The target is a bacterial protein tyrosine/serine phosphatase: MKTITKTLTLLVFLLSAATLYAEEPRVRPDTWARPIINTDLKNWHRVDDKVYRSAQPNAEEMNAVESFGIEEVLNLRNLFSDDDEAEGTGLVLHRIPSSAGRMTREQVTEALKIINDAKGPILVHCWHGADRTGAVVAAWRMAAHGWSAEAAIDEMVNGGFNFHATYDNLITLLKGLDVEQVRRDAGLPARP

The starting binder is a nanobody, numbered sequentially along its chain: QVQLQESGGGLVQPGGSLRLSCIASGRTFDIFVAGWFRQVPGKERTFVSGINWAGGNAYYVNSVKGRFTISRDRAKNTVYLQMNSLKPEDTAVYYCAAQSLRTARIYWGQGTQVTVSS

Predicted starting complex, target first:
Amino acid sequence: MKTITKTLTLLVFLLSAATLYAEEPRVRPDTWARPIINTDLKNWHRVDDKVYRSAQPNAEEMNAVESFGIEEVLNLRNLFSDDDEAEGTGLVLHRIPSSAGRMTREQVTEALKIINDAKGPILVHCWHGADRTGAVVAAWRMAAHGWSAEAAIDEMVNGGFNFHATYDNLITLLKGLDVEQVRRDAGLPARP
Amino acid sequence: QVQLQESGGGLVQPGGSLRLSCIASGRTFDIFVAGWFRQVPGKERTFVSGINWAGGNAYYVNSVKGRFTISRDRAKNTVYLQMNSLKPEDTAVYYCAAQSLRTARIYWGQGTQVTVSS
């Protein structure tokens, strides 16, 4: 009891000192992707009713993903497929080879078309589930949810997915998207 | 103010069975995912099984597949863990967890002891 109390007092003191030199930590928006109760698959989050995101699943984790009710997987990794990891599952596998420093509008648009065309819940992933995955999810927020580029980038960068600050090109890509053209090219329904 | 209450733990011989229950109560609680974790003294809490609340889809850590079955009763806000073919290595405190759909917060129960010994 006393040891736990002292630890809590020290932690509160350290947090108070941090707030003296920085803006108050913001509350994570409820609209941002929500973590899935899981200790193995890194960055596994629900984006919306259809779209999920994560780091690279291993074979056991692919089985868990399928068992959860996810039906399709979009792999954004440049050099590696999911064939081995998804062996024995009924998951529908899609792949768009990409690298985080060179991701293109065309790759993003193709990813959104795959997501839109998916018949059931779909998992989007790369290596860490942060940069390429984050860019595709941000574009999906803009195209399908009507989010501003600023709001979508905020989720990508600040949502706790460990986005790497070196990929300013992804921020530039998202700010430069012609959302209406992307919606048309991806086959999203006309807005009412 | 969500509260989780586990029950059903106890002492059992290897090869035996136990059924854990966890009742979620509180104002306006809308469960997204519920699950079970376990903790051996001196070690971190580890994942055992989860269930997607709306669809009832269950997922498991490999060490319990085929032996444990998670289920839920949506009307009673209750999650269950049927544990069959129990082994000494299943000995742990079992914690129920439930994640709110609206807030994404994860709520934890107090834990129930499961002891498997010959």

All structures and binding effects here are computed predictions, not measurements.

The first step makes two swaps in the binder's CDR3, p.Ala97Arg and p.Arg102Leu. Ala97 only grazes target Ile37, while the backbone of Arg102 hydrogen-bonds to target Arg34. Predicted binding deteriorates sharply versus the starting design, which remains the current lead. The variant has no reliable modelled placement, so its contacts are unknown. A long, charged arginine may fit poorly beside the target's hydrophobic Ile37, but either swap could be responsible.

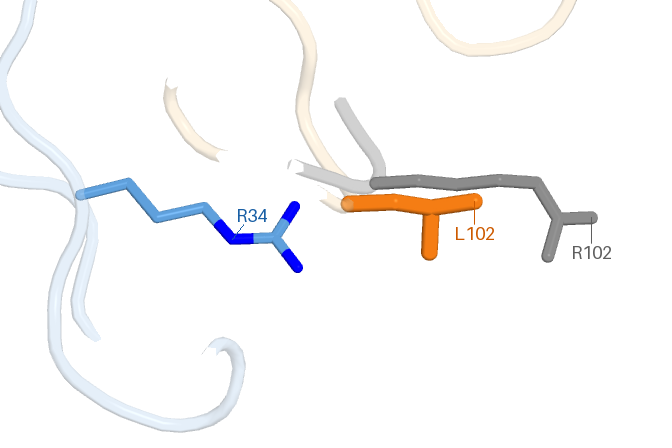
Binder p.Arg102Leu is overlaid on the earlier pose near target Arg34, with the old side chain gray, the new one orange and the target blue. Only one of the repeated predictions is pictured each time, with dashes for its possible hydrogen bonds; some don't hold up in repeat predictions, and the text doesn't count them.

The next step pairs p.Asn57Asp in CDR2 with p.Leu101Ile in CDR3. Asn57 rests against target Phe68, and Leu101 hydrogen-bonds through its backbone to target Arg34. The variant is predicted to bind far less tightly than the current lead. No dependable pose emerges. Plausible costs are a negative charge beside an aromatic ring and a beta-branched side chain constraining the loop.

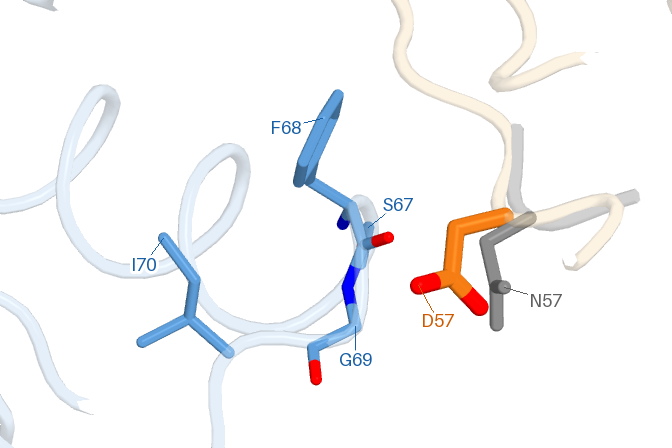
Binder p.Asn57Asp is overlaid on the earlier pose beside target Ser67, Phe68, Gly69 and Ile70.

In CDR1, p.Phe32Tyr adds a hydroxyl to a ring that lies against target Ile36, Arg46 and Phe68. Compared with the current lead, its modelled binding is judged worse. The new contacts cannot be assigned, but the hydroxyl may lack room or a hydrogen-bond partner in this partly hydrophobic spot.

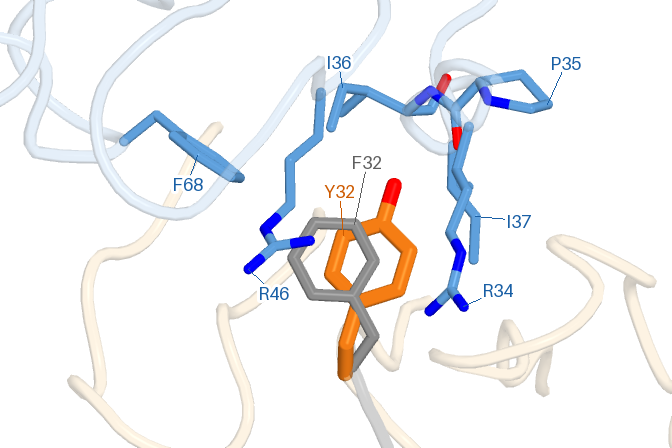
Binder p.Phe32Tyr is overlaid on the earlier pose among target Arg34, Ile36, Arg46 and Phe68.

Back in CDR3, p.Gln99Gly comes with p.Arg102Glu. Gln99 hydrogen-bonds to the backbone of target Pro35 and leans on target Ile37; Arg102 has its backbone bond to target Arg34. Predicted binding strength seems far lower than for the current lead. With no trustworthy pose, the loss of the glutamine side chain cannot be separated from the charge reversal.

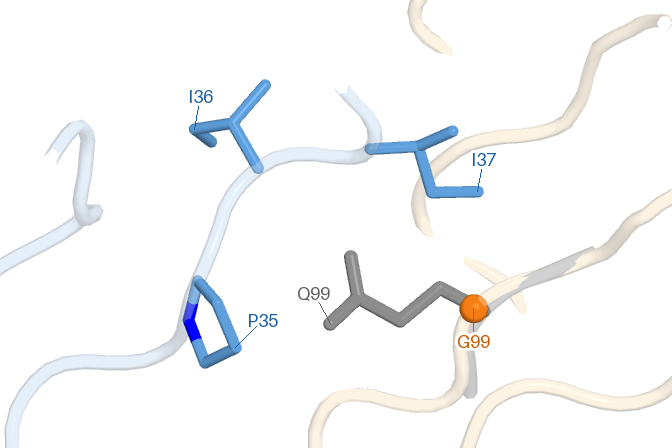
Binder p.Gln99Gly is overlaid on the earlier pose beside target Pro35, Ile36 and Ile37.

The following step makes p.Gln99Gly alone, removing the side chain that reaches target Pro35 and Ile37. Per the model, this probably impairs recognition of the target severely. The binder again finds no convincing placement. This swap is sufficient for a large loss, perhaps because glycine gives up both hydrogen bonding and packing while loosening the loop.

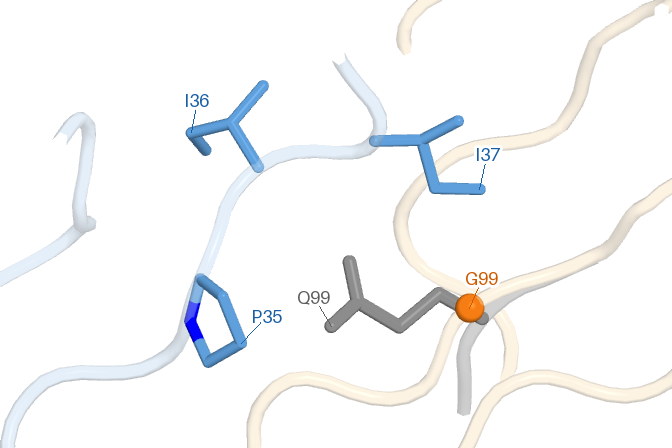
Target Pro35, Ile36 and Ile37 are shown with binder p.Gln99Gly, superimposed on the earlier pose.

At the same position, p.Gln99Pro puts a rigid ring where glutamine meets target Pro35 and Ile37. Computed binding deteriorates greatly versus the current lead, and no reliable pose results. Since flexible glycine and rigid proline both fare badly, the missing glutamine contacts are a simpler explanation than flexibility alone.

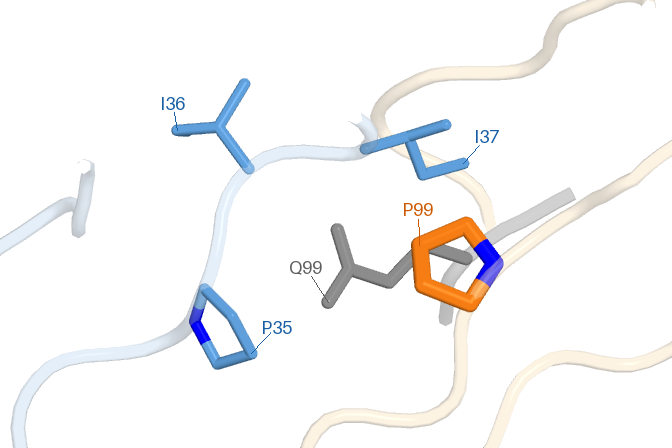
Binder p.Gln99Pro is overlaid on the earlier pose beside target Pro35, Ile36 and Ile37.

Another step combines p.Tyr59Leu in CDR2 with p.Gln99Tyr. Tyr59 hydrogen-bonds to the backbone of target Ile37 and sits against target Ala64 and Phe68, while Gln99 engages the same target loop. The complex is expected to be much weaker than with the current lead. Its geometry is uncertain. Leucine lacks the hydroxyl of Tyr59, and tyrosine is unlikely to reproduce glutamine's bonding geometry, so both swaps may contribute.

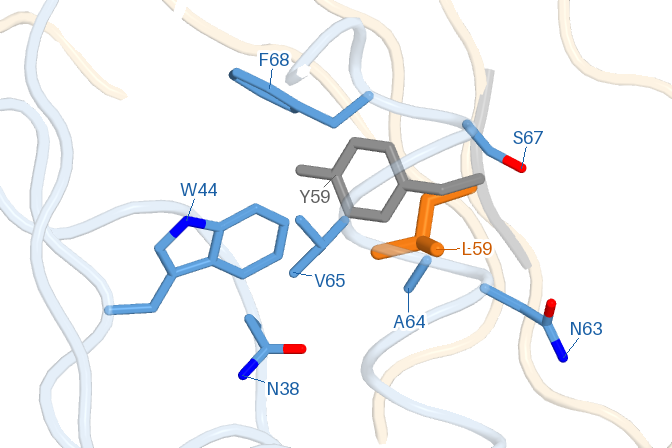
Binder p.Tyr59Leu is overlaid on the earlier pose near target Asn38, Trp44, Ala64 and Phe68.

In CDR3, p.Thr103Ser removes a methyl group from a residue that only brushes target Asp30. Set against the current lead, its predicted binding is judged better, and the swap is carried forward. The backbones of binder Ser103 and Ser100 now hydrogen-bond to target Arg34, although binder Phe32 loses its packing with target Phe68, and binder Ala104 with target Arg34. Removing the branch probably helps the loop turn its backbone toward the arginine.

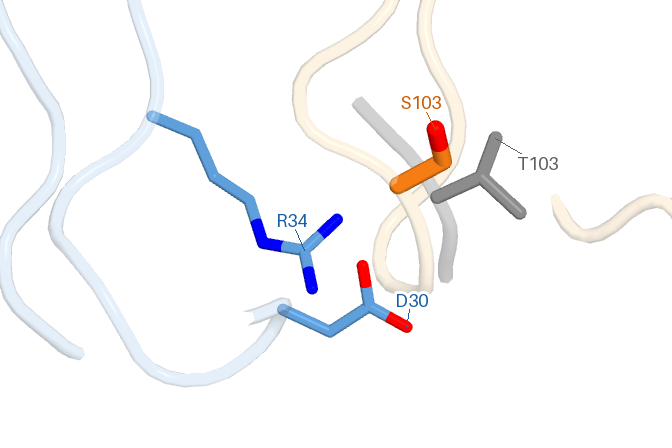
Binder p.Thr103Ser is shown with target Asp30 and Arg34.

On this new lead, p.Asn52Val in CDR2 accompanies p.Ser103Ala. Asn52 lies against target Phe68 and hydrogen-bonds to its backbone; Ser103 has its backbone bond to target Arg34. Modelled binding strength seems far lower than for the current lead. No credible pose is available. Valine's side chain cannot hydrogen-bond, whereas alanine could keep a backbone bond, so position 52 is the likelier cause, though it is not isolated.

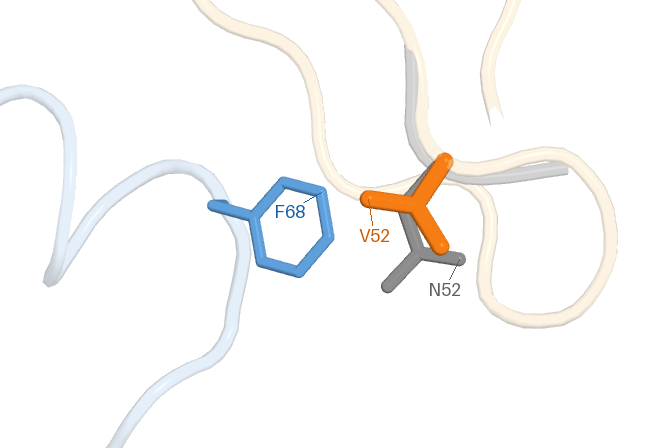
Binder p.Asn52Val is overlaid on the earlier pose beside target Phe68.

Next come p.Asn57Gly and p.Arg102Ser. Asn57 rests on target Phe68, while Arg102, in the current lead, only skims target Asp30 and Arg34. Per the model, the pair probably enhances recognition of the target, and both swaps are kept. Gly57 lightly contacts target Ser67 and Phe68, Ser102 stays peripheral, and binder Phe32 regains its packing with target Phe68. Glycine may let CDR2 settle without the charge that aspartate brings, or serine may relieve repulsion near target Arg34.

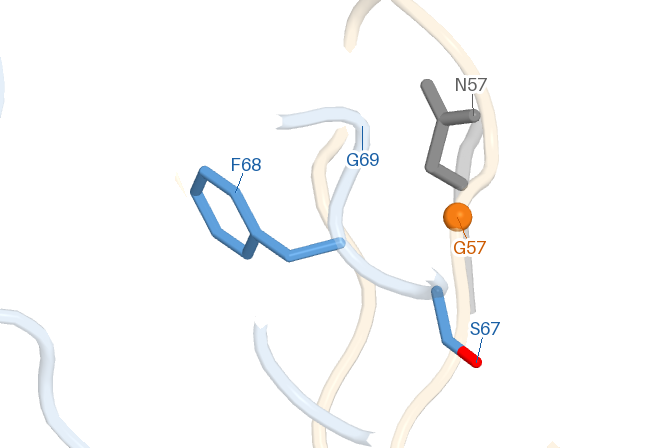
Binder p.Asn57Gly is shown with target Ser67, Phe68 and Gly69.

The next step makes p.Ser100Thr and p.Ile106Val in CDR3. Ser100 by now has only marginal contact with target Arg34, and Ile106 presses against target Ile37. Predicted binding improves over the current lead, and this variant takes its place. Thr100 makes a backbone hydrogen bond to target Arg34, and Val106 still meets target Ile37. Binder Tyr59 gains packing with target Trp44, binder Leu101 with target Arg46, and the backbone of binder Ala104 bonds to target Asp30. Binder Phe32 gives up target Ile36 and Phe68. Such scattered changes suggest that the pair reseats CDR3, with neither swap individually credited.

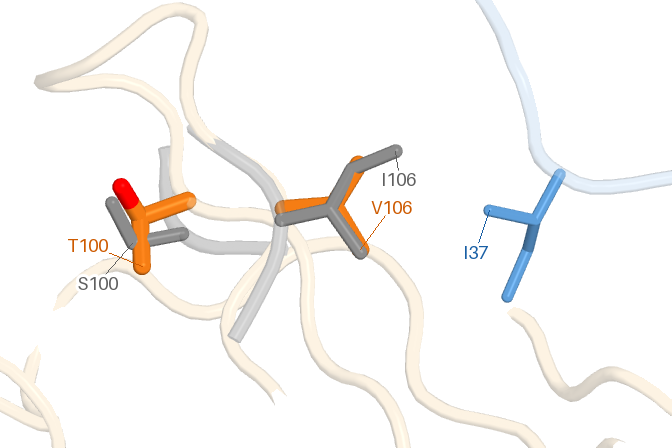
Binder p.Ile106Val and p.Ser100Thr are shown with target Ile37.

Two CDR3 side chains then shrink, through p.Gln99Asn and p.Ala104Gly. Gln99 now hydrogen-bonds to the backbone of target Pro35 and Ile37 and nestles against target Ile36 and Ile37; Ala104 has its backbone bond to target Asp30. The variant is predicted to bind far less tightly than the current lead. Asn99 retains only the Pro35 bond, and Gly104 merely grazes target Arg34 and Pro35. Binder Phe32 and Phe37 gain packing with target Ile36 and Thr39 respectively, while binder Tyr59 loses target Asn38. Asparagine appears too short to do glutamine's job, although the glycine may share the blame.

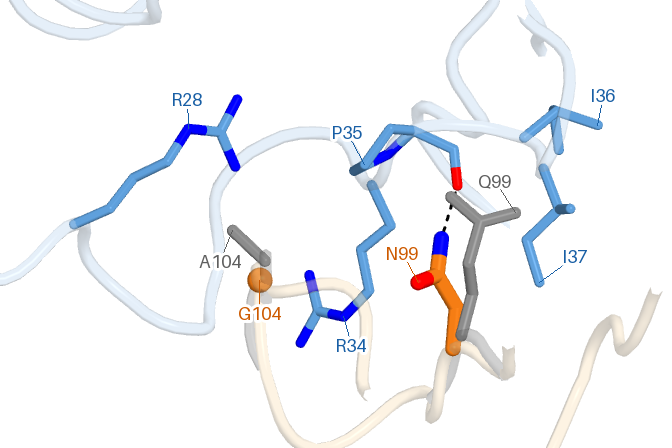
Binder p.Gln99Asn and p.Ala104Gly are shown near target Arg28 and Arg34 through Ile37, with the old binder overlaid on the new pose.

Another step joins p.Gly55Ile in CDR2 to p.Ala104Gly. Gly55 has no consistent target contact, while Ala104 bonds to target Asp30. Weighed against the current lead, computed binding is judged worse. Ile55 only skims target Phe68 and Gly69, and Gly104 loses the Asp30 bond. A backbone bond to target Arg34 shifts from binder Thr100 to Ser102, and binder Phe32 regains target Ile36 and Phe68. The isoleucine seems to add little while CDR3 rearranges.

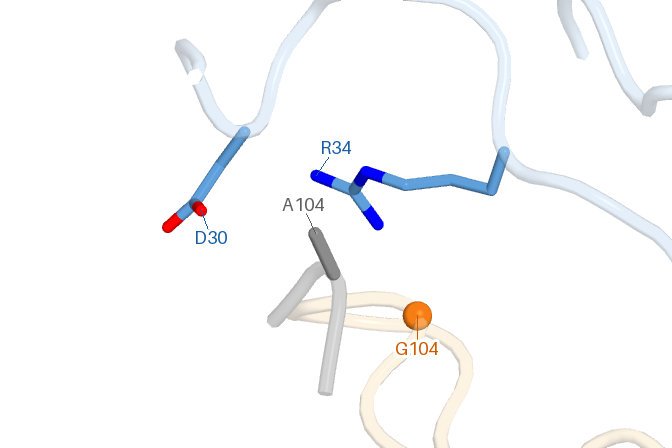
Binder p.Ala104Gly is shown with target Asp30 and Arg34.

Taken alone, p.Ala104Gly removes just the methyl group from the residue whose backbone meets target Asp30. Predicted binding strength seems lower than for the current lead. The Asp30 bond disappears, and the bond to target Arg34 again moves from binder Thr100 to Ser102. Binder Tyr59 loses target Trp44, though binder Phe32 recovers target Phe68. Every variant with Gly104 loses the Asp30 bond, suggesting that alanine holds the backbone in a useful shape. The milder loss here also implicates Asn99 in the earlier, larger one.

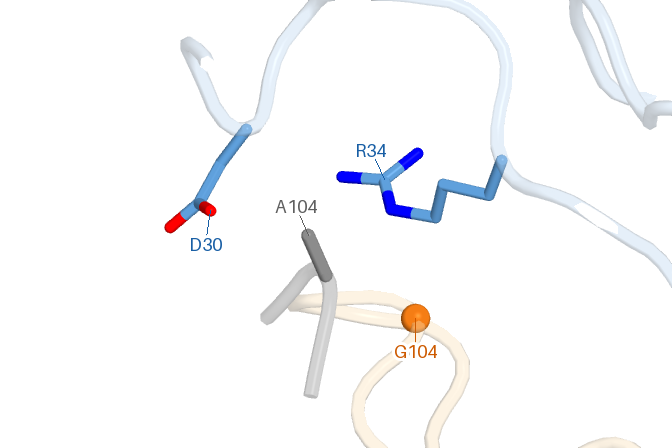
Target Asp30 and Arg34 are shown beside binder p.Ala104Gly.

A further step introduces p.Ala58Leu in CDR2 and p.Val106Leu in CDR3. Ala58 scarcely reaches target Ser67, and Val106 sits against target Ile37. Per the model, the pair probably impairs recognition severely relative to the current lead. The variant cannot be placed reliably, so contacts do not explain the loss. Crowding at 58 or the loss of beta-branching at 106 could be responsible.

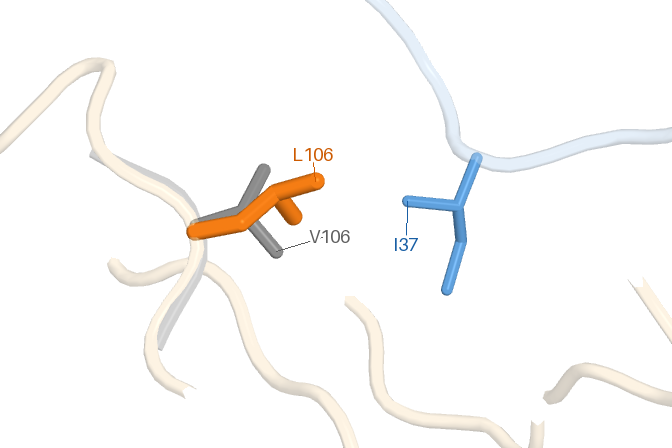
Binder p.Val106Leu is overlaid on the earlier pose beside target Ile37.

The best design overall carries p.Asn57Gly, p.Ser100Thr, p.Arg102Ser, p.Thr103Ser and p.Ile106Val. It has a confidently modelled interface and is predicted to bind far better than the start: QVQLQESGGGLVQPGGSLRLSCIASGRTFDIFVAGWFRQVPGKERTFVSGINWAGGGAYYVNSVKGRFTISRDRAKNTVYLQMNSLKPEDTAVYYCAAQTLSSARVYWGQGTQVTVSS

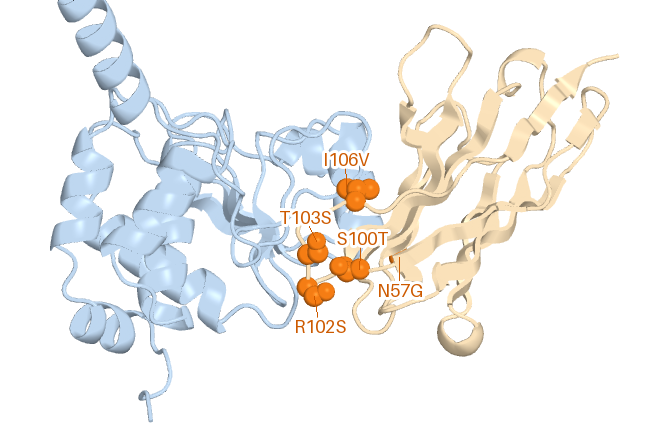
The whole final complex shows the target in pale blue and the binder in pale orange, with side chains that differ from the start as orange spheres.

The predictions favor a binder that surrounds target Ile37 with hydrophobic side chains while hydrogen-bonding to the nearby backbone. Binder Val33, Phe37, Phe47 and Val106 supply the packing, and Gln99 and Tyr59 supply the bonds. Glutamine at 99 is the best-supported preference, apparently for both its amide and its reach. On the target's helical surface, Phe68 is met by binder Val33, Asn52 and Tyr59, and Glu60 by binder Asn62. The roles of binder positions 33, 37, 47 and 62 rest on modelled contacts alone.

Target Arg34 and Asp30 are engaged mainly by the CDR3 backbone, so side chains there seem to matter through loop shape. The predictions favor serine at binder position 103 and alanine at 104, with Gly57 plus Ser102 and Thr100 plus Val106 supported only as pairs. They disfavor replacing Gln99, adding a hydroxyl to Phe32 or putting glycine at 104. Charge at binder positions 57 or 97, aliphatic replacements for Asn52 or Tyr59, and leucine at 58 or 106 also look risky, though each is seen only alongside another swap.